Designing a minibinder against proteasome assembly chaperone 3

The target was proteasome assembly chaperone 3, a protein that helps assemble the proteasome core, here in a vertebrate form. Its modelled binding site combined a largely hydrophobic helical stretch ending in basic residues, strands bearing leucine and phenylalanine side chains, and loops with a mixture of polar and nonpolar residues.

Target sequence: MFTFLNVLLICLFLFQDRKKTMSTPPLIRSKQTEKSINGISTQVVCTEFSNYIFIVLTQYGKIGTLVSVTPDSRSGDISTPMFTTKVLLGKEEALTHVCAKNLATFVSQEAGNRPVLLGLALKDSSIEAIKAMKDVIKSCQVW

Starting binder, 72 residues: MSPEELREYFRRRVREYAEEYGVSEEELYRLYEEEFDGPIGIKPFLGSDEDAEELVDYIVLFVVGPALMRNQ

Computed backbone of the complex, before any changes:
């Protein structure tokens, strides 16, 4: 009856409603879309929190594995900072780290080096699909 | 915040949200397993304690929503 995106919107509403009682309530912006990529229904939600950008990218209608993508301060890189990925919840797989870096590094860079939290549940992790998913994430820009 | 402290915070918030919204803790844990592909709890996030707590609250609310929908 309800789609994953409708459930997620209700959860974001509950979260925002709890914050309204604060003396300085945070601004929380969210955008979402659904697009077919290589015949697979793909849902994207981007939500801006004060300290991080939360992205859900799912082809299974669930959040799946939660990965943080964070600029690596130890790199000291002047022009091209390195990013560290860490699985916060879910299975440790090398492909998850590769996909997370490809999908979220530009978001962190554009968001003033805020970390990106990425919920991933992919059926198709091909290079072509990843490129298309980045375009969908850009269409949901909240940063 | 240690991994154990974060898991305890997670459990406490599940209990508190269950009471606040009138849903069962067991239902929230069942929905958690449907929504995520891993064990209950979160490995430490490299932000502040406040950031880790906010993330836990957000994750727990992801299962409160579906639990409320089942009351319809």
């Amino acid at each position: 009856m309800f789609t994953f995106l409708n459930v997620l919107l209700i959860c974001l509403f509950l979260f925002q409603d709890r914050k309204k009682t604060m003396s300085t309530p945070p601004l929380i912006r969210s955008k979402q879309t659904e697009k077919s990529i290589n015949g697979i229904s793909t849902q994207v939600v981007c939500t801006e929190f004060s300290n991080y950008i939360f992205i859900v990218l799912t082809q299974y209608g669930k959040i799946g594995t939660l990965v943080s993508v964070t600029p690596d301060s130890r790199s000291g890189d002047i022009s091209t900072p390195m990013f560290t990925t860490k699985v916060l919840l879910g299975k440790e797989e090398a492909l998850t780290h590769v996909c997370a870096k490809n999908l979220a590094t530009f978001v962190s860079q554009e968001a003033g080096n805020r970390p990106v939290l990425l919920g991933l549940a992919l059926k198709d992790s091909s290079i072509e699909a990843i490129k298309a998913m980045k375009d969908v994430i850009k269409s949901c820009q909240v940063w | 915040m240690s991994p154990e402290e974060l898991r305890e915070y997670f459990r406490r918030r599940v209990r508190e949200y269950a009471e606040e919204y009138g849903v069962s803790e067991e239902e929230l844990y069942r929905l958690y397993e449907e929504e995520f592909d891993g064990p209950i709890g979160i490995k430490p996030f490299l932000g502040s304690d406040e950031d880790a707590e906010e993330l836990v609250d957000y994750i727990v609310l992801f299962v409160v929503g579906p639990a409320l929908m089942r009351n319809q």

All structures and binding outcomes described here were computed, not measured. Each variant was made from the running best and compared with it, beginning with the starting design, which could not be placed reliably on the target.

Variant 1. R13S, in the binder's first helix, ranked about the same as the starting design and was not kept. The serine made no consistent contact with the target, and losing the long, positively charged arginine had no evident cost.

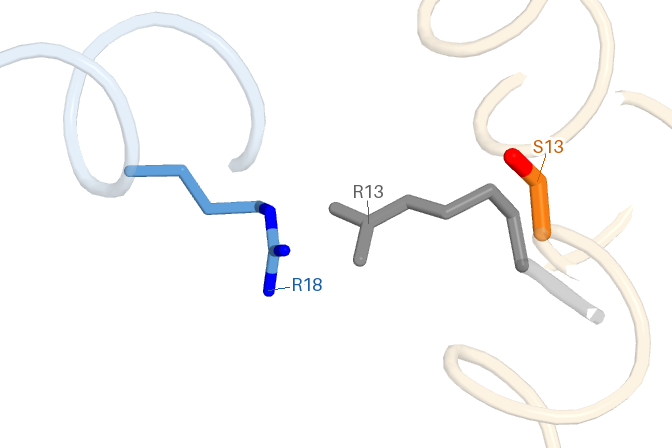
R13S near target R18, with the old side chain in gray, the new one in orange and the target's residues in blue. Dashes in these pictures mark polar contacts in a single prediction; the text follows the consensus of the predictions, so the two can differ.

Variant 2. R13K in helix 1, together with E34F in helix 2, ranked worse. The first substitution preserved a positive charge, while the second traded an acid for an aromatic ring. Neither design had a dependable binding geometry, and the loss could not be assigned to either substitution alone.

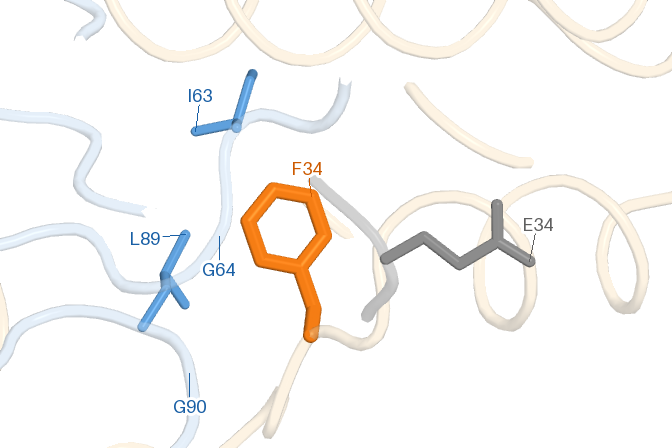
E34F with target I63, G64, L89 and G90, the old binder superimposed on the new pose.

Variant 3. With F62D in helix 3, the binder was predicted to bind more weakly. No contacts could be established before or after. Replacing a phenyl ring with a carboxylate may have removed useful hydrophobic surface and introduced a charge that is costly to bury.

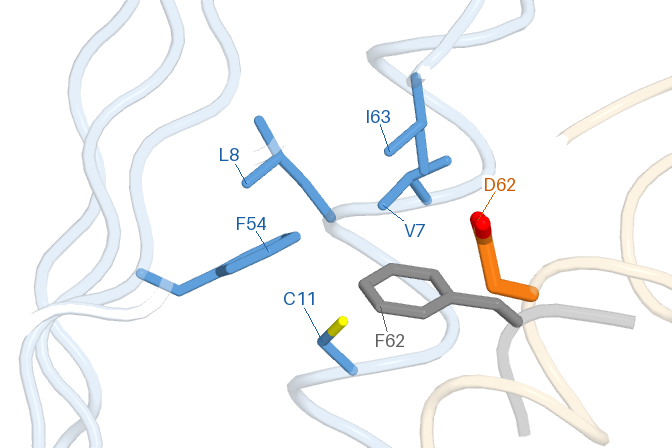
F62D with target V7, L8, C11, F54 and I63.

Variant 4. L68Y, late in helix 3, left the ranking essentially unchanged and was not carried forward. The larger aromatic side chain seemed tolerated, but the binder's placement remained uncertain.

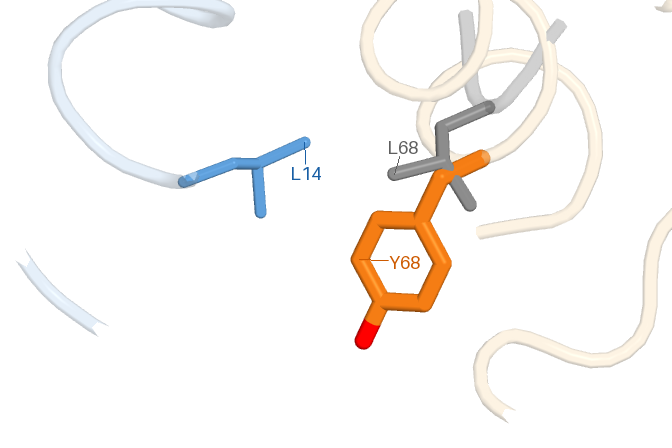
L68Y beside target L14.

Variant 5. D51K, in helix 3, was expected to give a weaker binder. Acidic residues often stabilize the beginning of a helix, so reversing the charge may have hurt the binder's fold or a polar interaction. The complex was too poorly defined to tell.

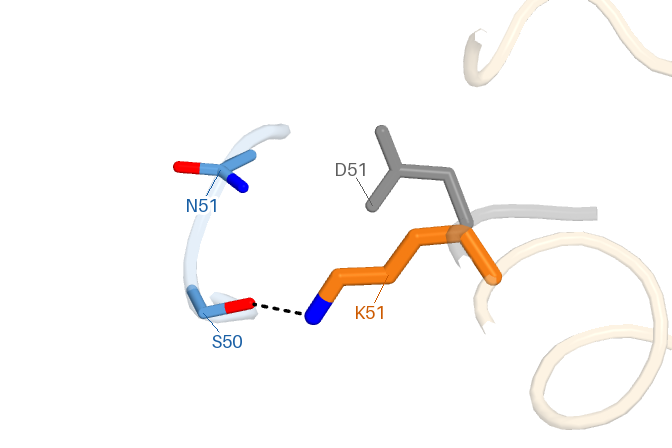
D51K near target S50 and N51.

Variant 6. M69V, near the end of helix 3, ranked level with the starting design, so methionine stayed. Valine is shorter and branched but still hydrophobic, and neither residue had contacts that could be trusted.

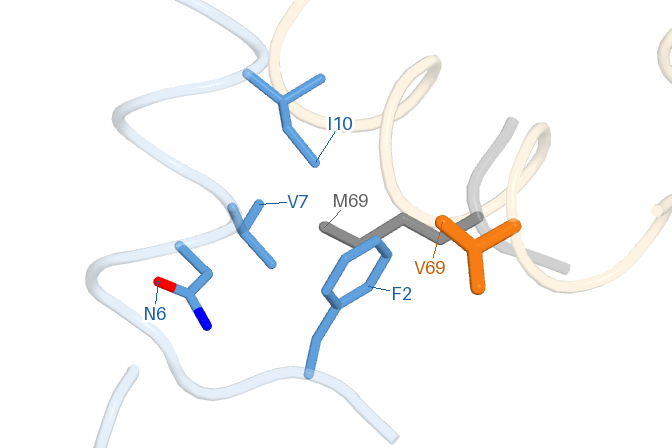
M69V with target F2, N6, V7 and I10.

Variant 7. F36A, in the loop after helix 2, ranked worse. Cutting the side chain back to a methyl group plausibly removed packing, either within the binder or against the target, although no reliable complex was available to show which.

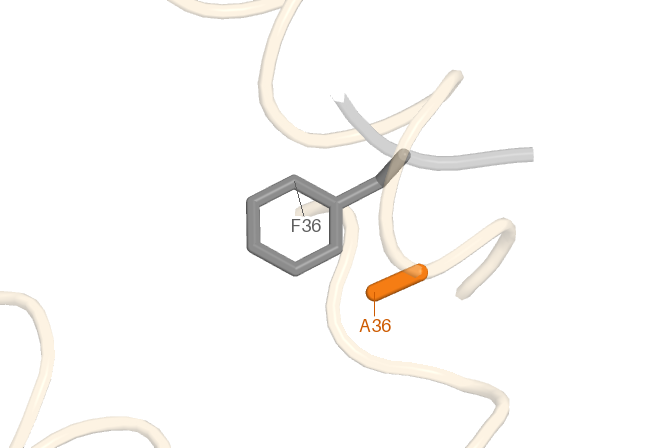
F36A, with the old binder superimposed on the new pose and no target residue near enough to draw.

Variant 8. The combination of I42L in the loop and L55Q in helix 3 was predicted to bind more weakly. One substitution only reshaped a hydrophobic side chain, whereas the other made one polar. L55Q was the larger chemical change, but this pair, with its binding geometry unresolved, could not separate their effects.

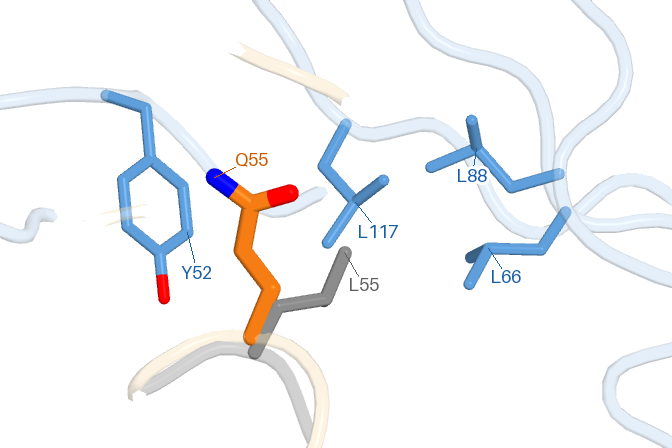
L55Q with target Y52, L66, L88 and L117.

Variant 9. G65R, in helix 3, ranked worse than the starting design. A long, charged side chain may have been hard to accommodate where there had been none, though no firm contacts supported that reading.

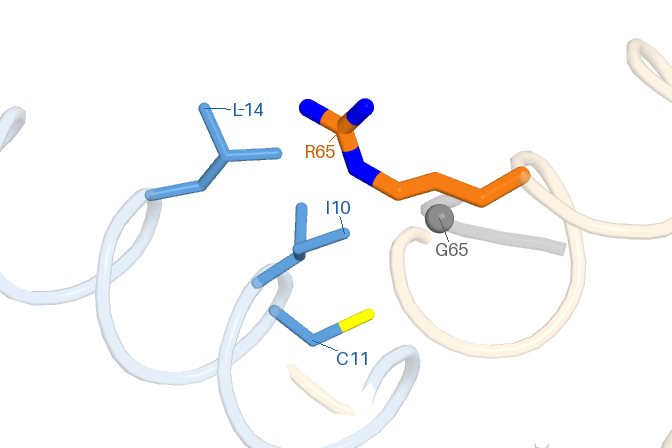
G65R with target I10, C11 and L14.

Variant 10. A52E, in helix 3, ranked better and became the running best. The alanine's position relative to the target had been uncertain, and the glutamate formed no persistent contact with it, so direct contacts did not explain the gain. A negative charge early in the helix may have helped by stabilizing the binder itself.

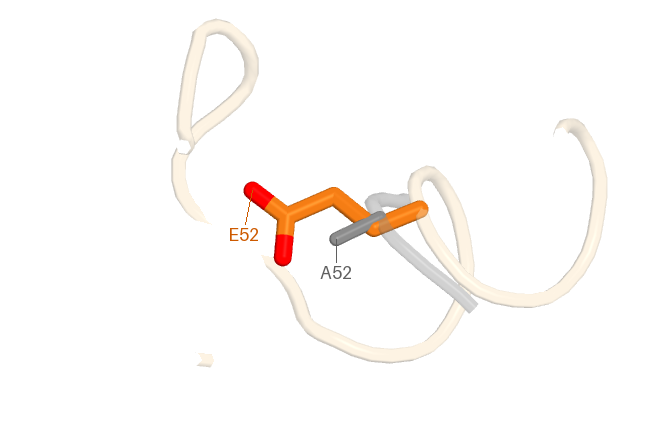
A52E, with no target residue close enough to be shown.

Variant 11. Y32W, in helix 2, was predicted to bind far more tightly and was carried forward. Both tyrosine and tryptophan rested against target L89, and the contact changes lay elsewhere. Binder K43 gained packing against target K86 and L88, plus a backbone-to-backbone hydrogen bond with L88, while binder L61 lost its contact with target R18. The larger indole ring may have seated the binder so that its loop could pair with the target strand.

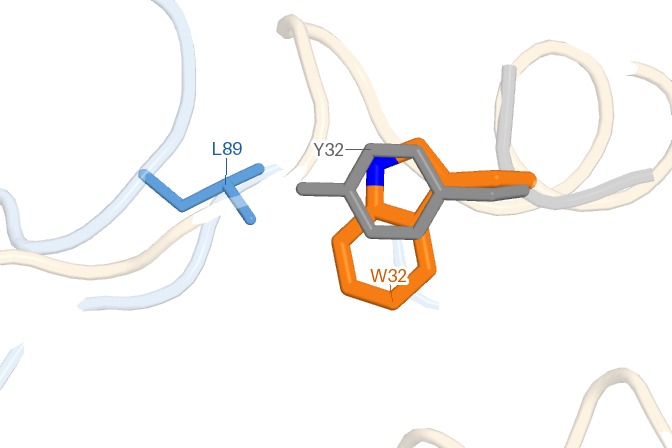
Y32W beside target L89.

Variant 12. I42L, this time alone, ranked about the same as the running best and was not kept. The loop residue's packing shifted from target L89 to L88, apparently an even exchange between neighboring leucines. This pointed to L55Q as the likelier liability in variant 8, although the binder had changed since then.

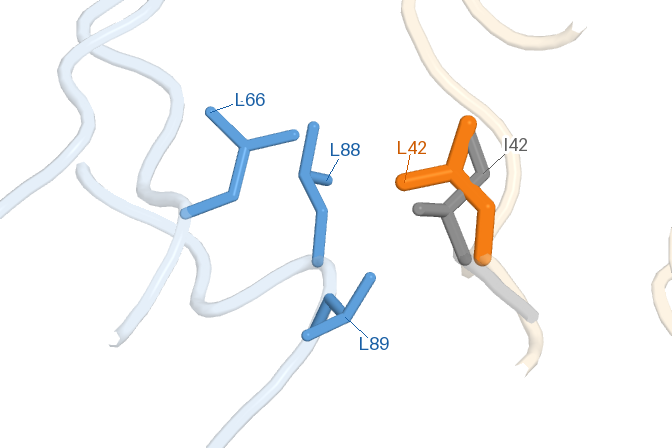
I42L with target L66, L88 and L89.

Variant 13. E35Q in helix 2 and I59L in helix 3 together were expected to make a stronger binder, and both entered the running best. Binder Q35 retained the backbone hydrogen bonds that glutamate had made with target I63 and G64, and added packing against target K62. Binder L59 met target F54, as isoleucine had. The added packing or a better-shaped hydrophobic side chain could have helped, but this variant did not distinguish them.

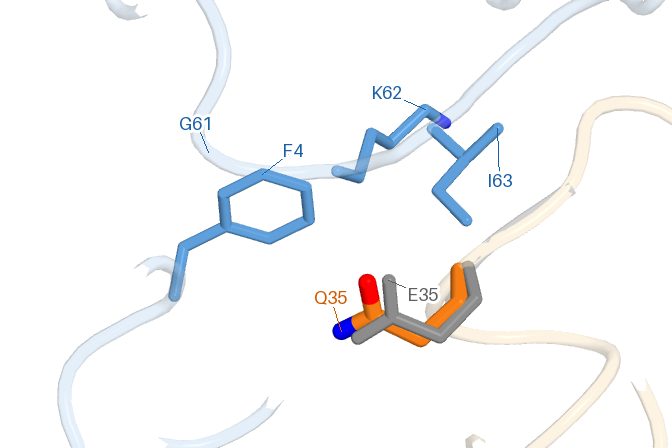
E35Q with target F4, G61, K62 and I63.

Variant 14. G65A, in helix 3, ranked better and was adopted. Glycine had only grazed target I10 and L14, whereas alanine packed against I10. Binder F45 also gained contact with target L117, and binder M69 with target V7. Alanine favors a helix more than glycine does, and its methyl group probably filled a small gap against the hydrophobic target helix. A tight, nonpolar space would also account for arginine's earlier poor showing here.

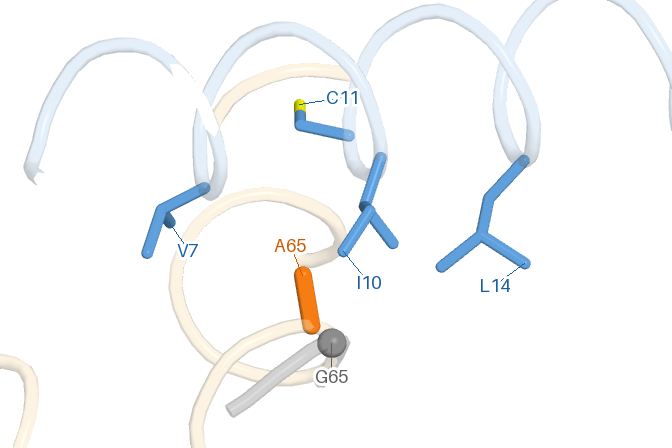
G65A with target V7, I10, C11 and L14.

Variant 15. D37H, in the binder's loop, ranked far worse. Aspartate had formed a salt bridge with target K62, a backbone hydrogen bond with G64, and hydrogen bonds to both the backbone and side chain of T65, while packing against G64 and K91. Histidine merely brushed target K62, G64, G90 and K91. A new hydrogen bond from binder Q35 to the target I63 backbone and packing of binder L55 against target Y52 did not compensate. The bulkier, mostly neutral ring seemed unable to stand in for a compact carboxylate among these lysines and hydrogen-bond donors.

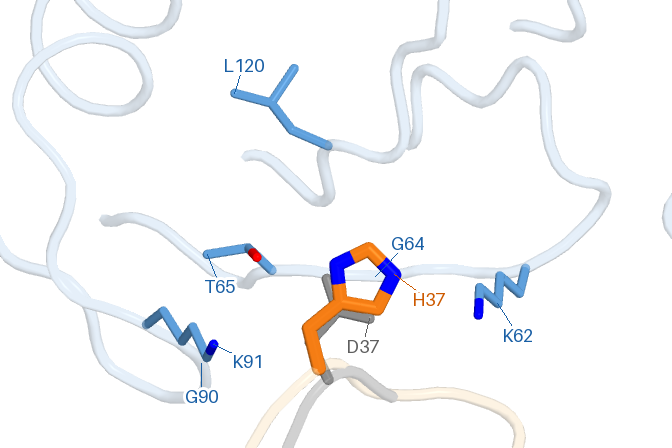
D37H with target K62, G64, T65, G90, K91 and L120.

Variant 16. Predicted binding was about the same with Y17F, in helix 1, and tyrosine was retained. Removing the hydroxyl eliminated a hydrogen bond to target R18, but the ring still lay against that arginine. Binder F45 meanwhile exchanged target L117 for S68. The hydrogen bond appeared to add little, perhaps because water competes for it.

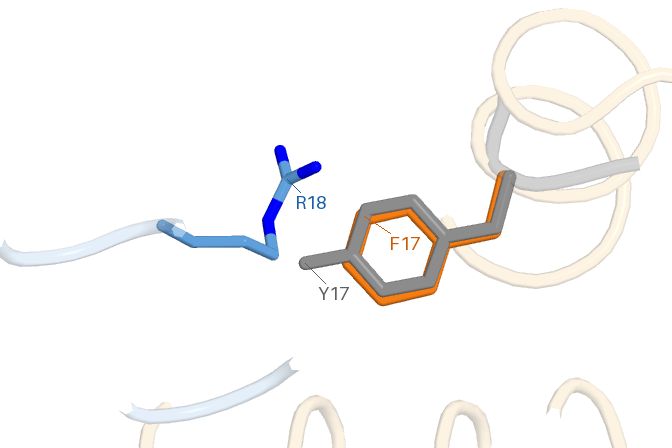
Y17F beside target R18.

Variant 17. L55M, in helix 3, made no appreciable difference to the ranking and was set aside. Methionine preserved leucine's backbone hydrogen bond to target Y52 and its contact with L117, and also packed against F49, Y52 and F54. Binder I42 gained contact with target L89, and binder E54 a hydrogen bond to target Y52, but binder L59 lost its packing against target F54. That loss, or the cost of ordering a flexible side chain, may have offset the wider reach.

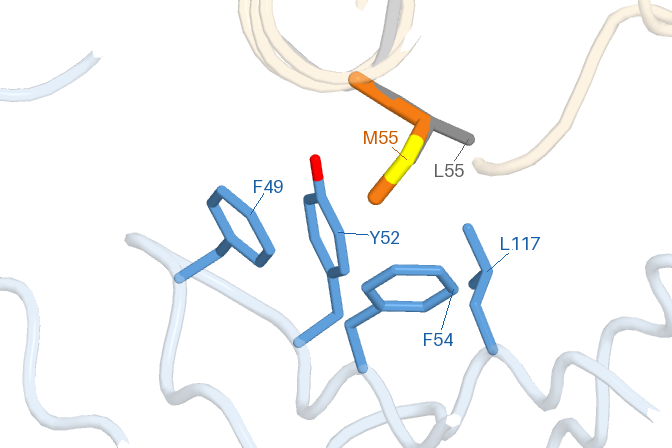
L55M with target F49, Y52, F54 and L117.

Variant 18. L59I, which restored the original residue in helix 3, was predicted to bind more weakly. Leucine had packed against target F54, whereas isoleucine now held no stable target contact, and new packing between binder Y58 and target L12 did not make up the difference. Leucine branches farther from the backbone, which probably suited both the helix and the approach to F54. The reversal suggested that I59L had contributed to the gain in variant 13.

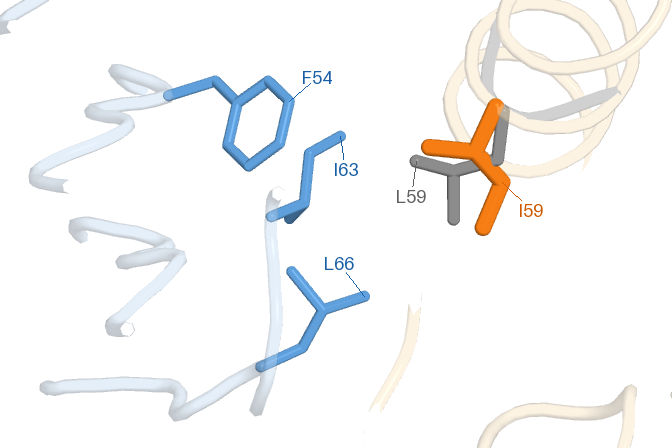
L59I with target F54, I63 and L66.

Variant 19. Q35Y, in helix 2, ranked on a par with the running best and was not adopted. Tyrosine kept the packing against target K62 and the backbone hydrogen bonds with I63 and G64, and additionally reached target F4. Those bonds had persisted with glutamate, glutamine and tyrosine, suggesting that this position worked largely through its backbone.

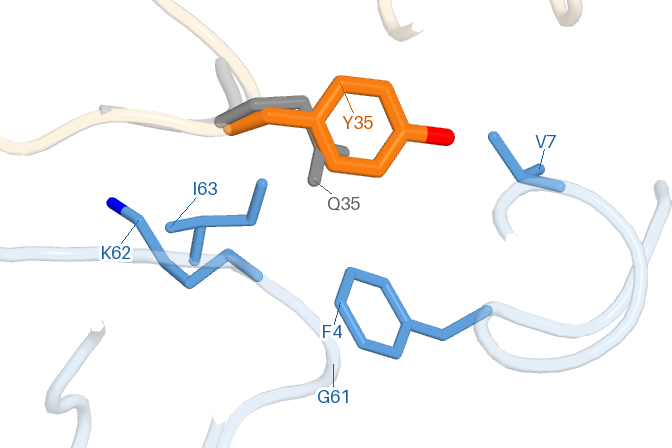
Q35Y with target F4, V7, G61, K62 and I63.

The best design overall was variant 14, carrying Y32W, E35Q, A52E, I59L and G65A. It ranked far better than the starting design, and its interface was predicted with confidence.

Final binder: MSPEELREYFRRRVREYAEEYGVSEEELYRLWEEQFDGPIGIKPFLGSDEDEEELVDYLVLFVVAPALMRNQ

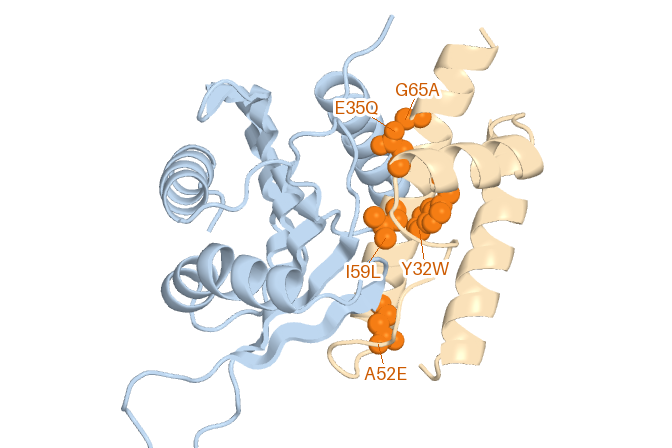
The whole final complex, with the target in pale blue, the binder in pale orange and the side chains that differ from the start as orange spheres.

The predictions favored a binder with a broad hydrophobic face on helix 3. In the final model, binder Y58, L61, F62, A65, P66 and M69 covered the target's helical surface from F4 to R18, while binder L55 and L59 met target L117 and F54, respectively. Shape appeared to matter, since leucine ranked above isoleucine at binder position 59 and alanine above glycine at 65. Polar contacts bordered this face: binder D51 and E54 hydrogen-bonded to the target loop from S50 to Y52, and binder Y17, E20 and Y21 engaged target R18. Glutamate was preferred to alanine at binder position 52 despite having no lasting target contact.

Along helix 2 and the following loop, the predictions favored tryptophan at binder position 32 and phenylalanine at 36, both against target L89, and a short acidic side chain at 37 facing target K62, G64 and T65. Backbone hydrogen bonds from binder positions 35 and 43 completed that arrangement. The substitutions they disfavored were histidine at 37 above all, along with alanine at 36, lysine at 51, aspartate at 62, arginine at 65 and, less certainly, glutamine at 55. Extra contacts from tyrosine at 35 or methionine at 55 brought no predicted gain in binding.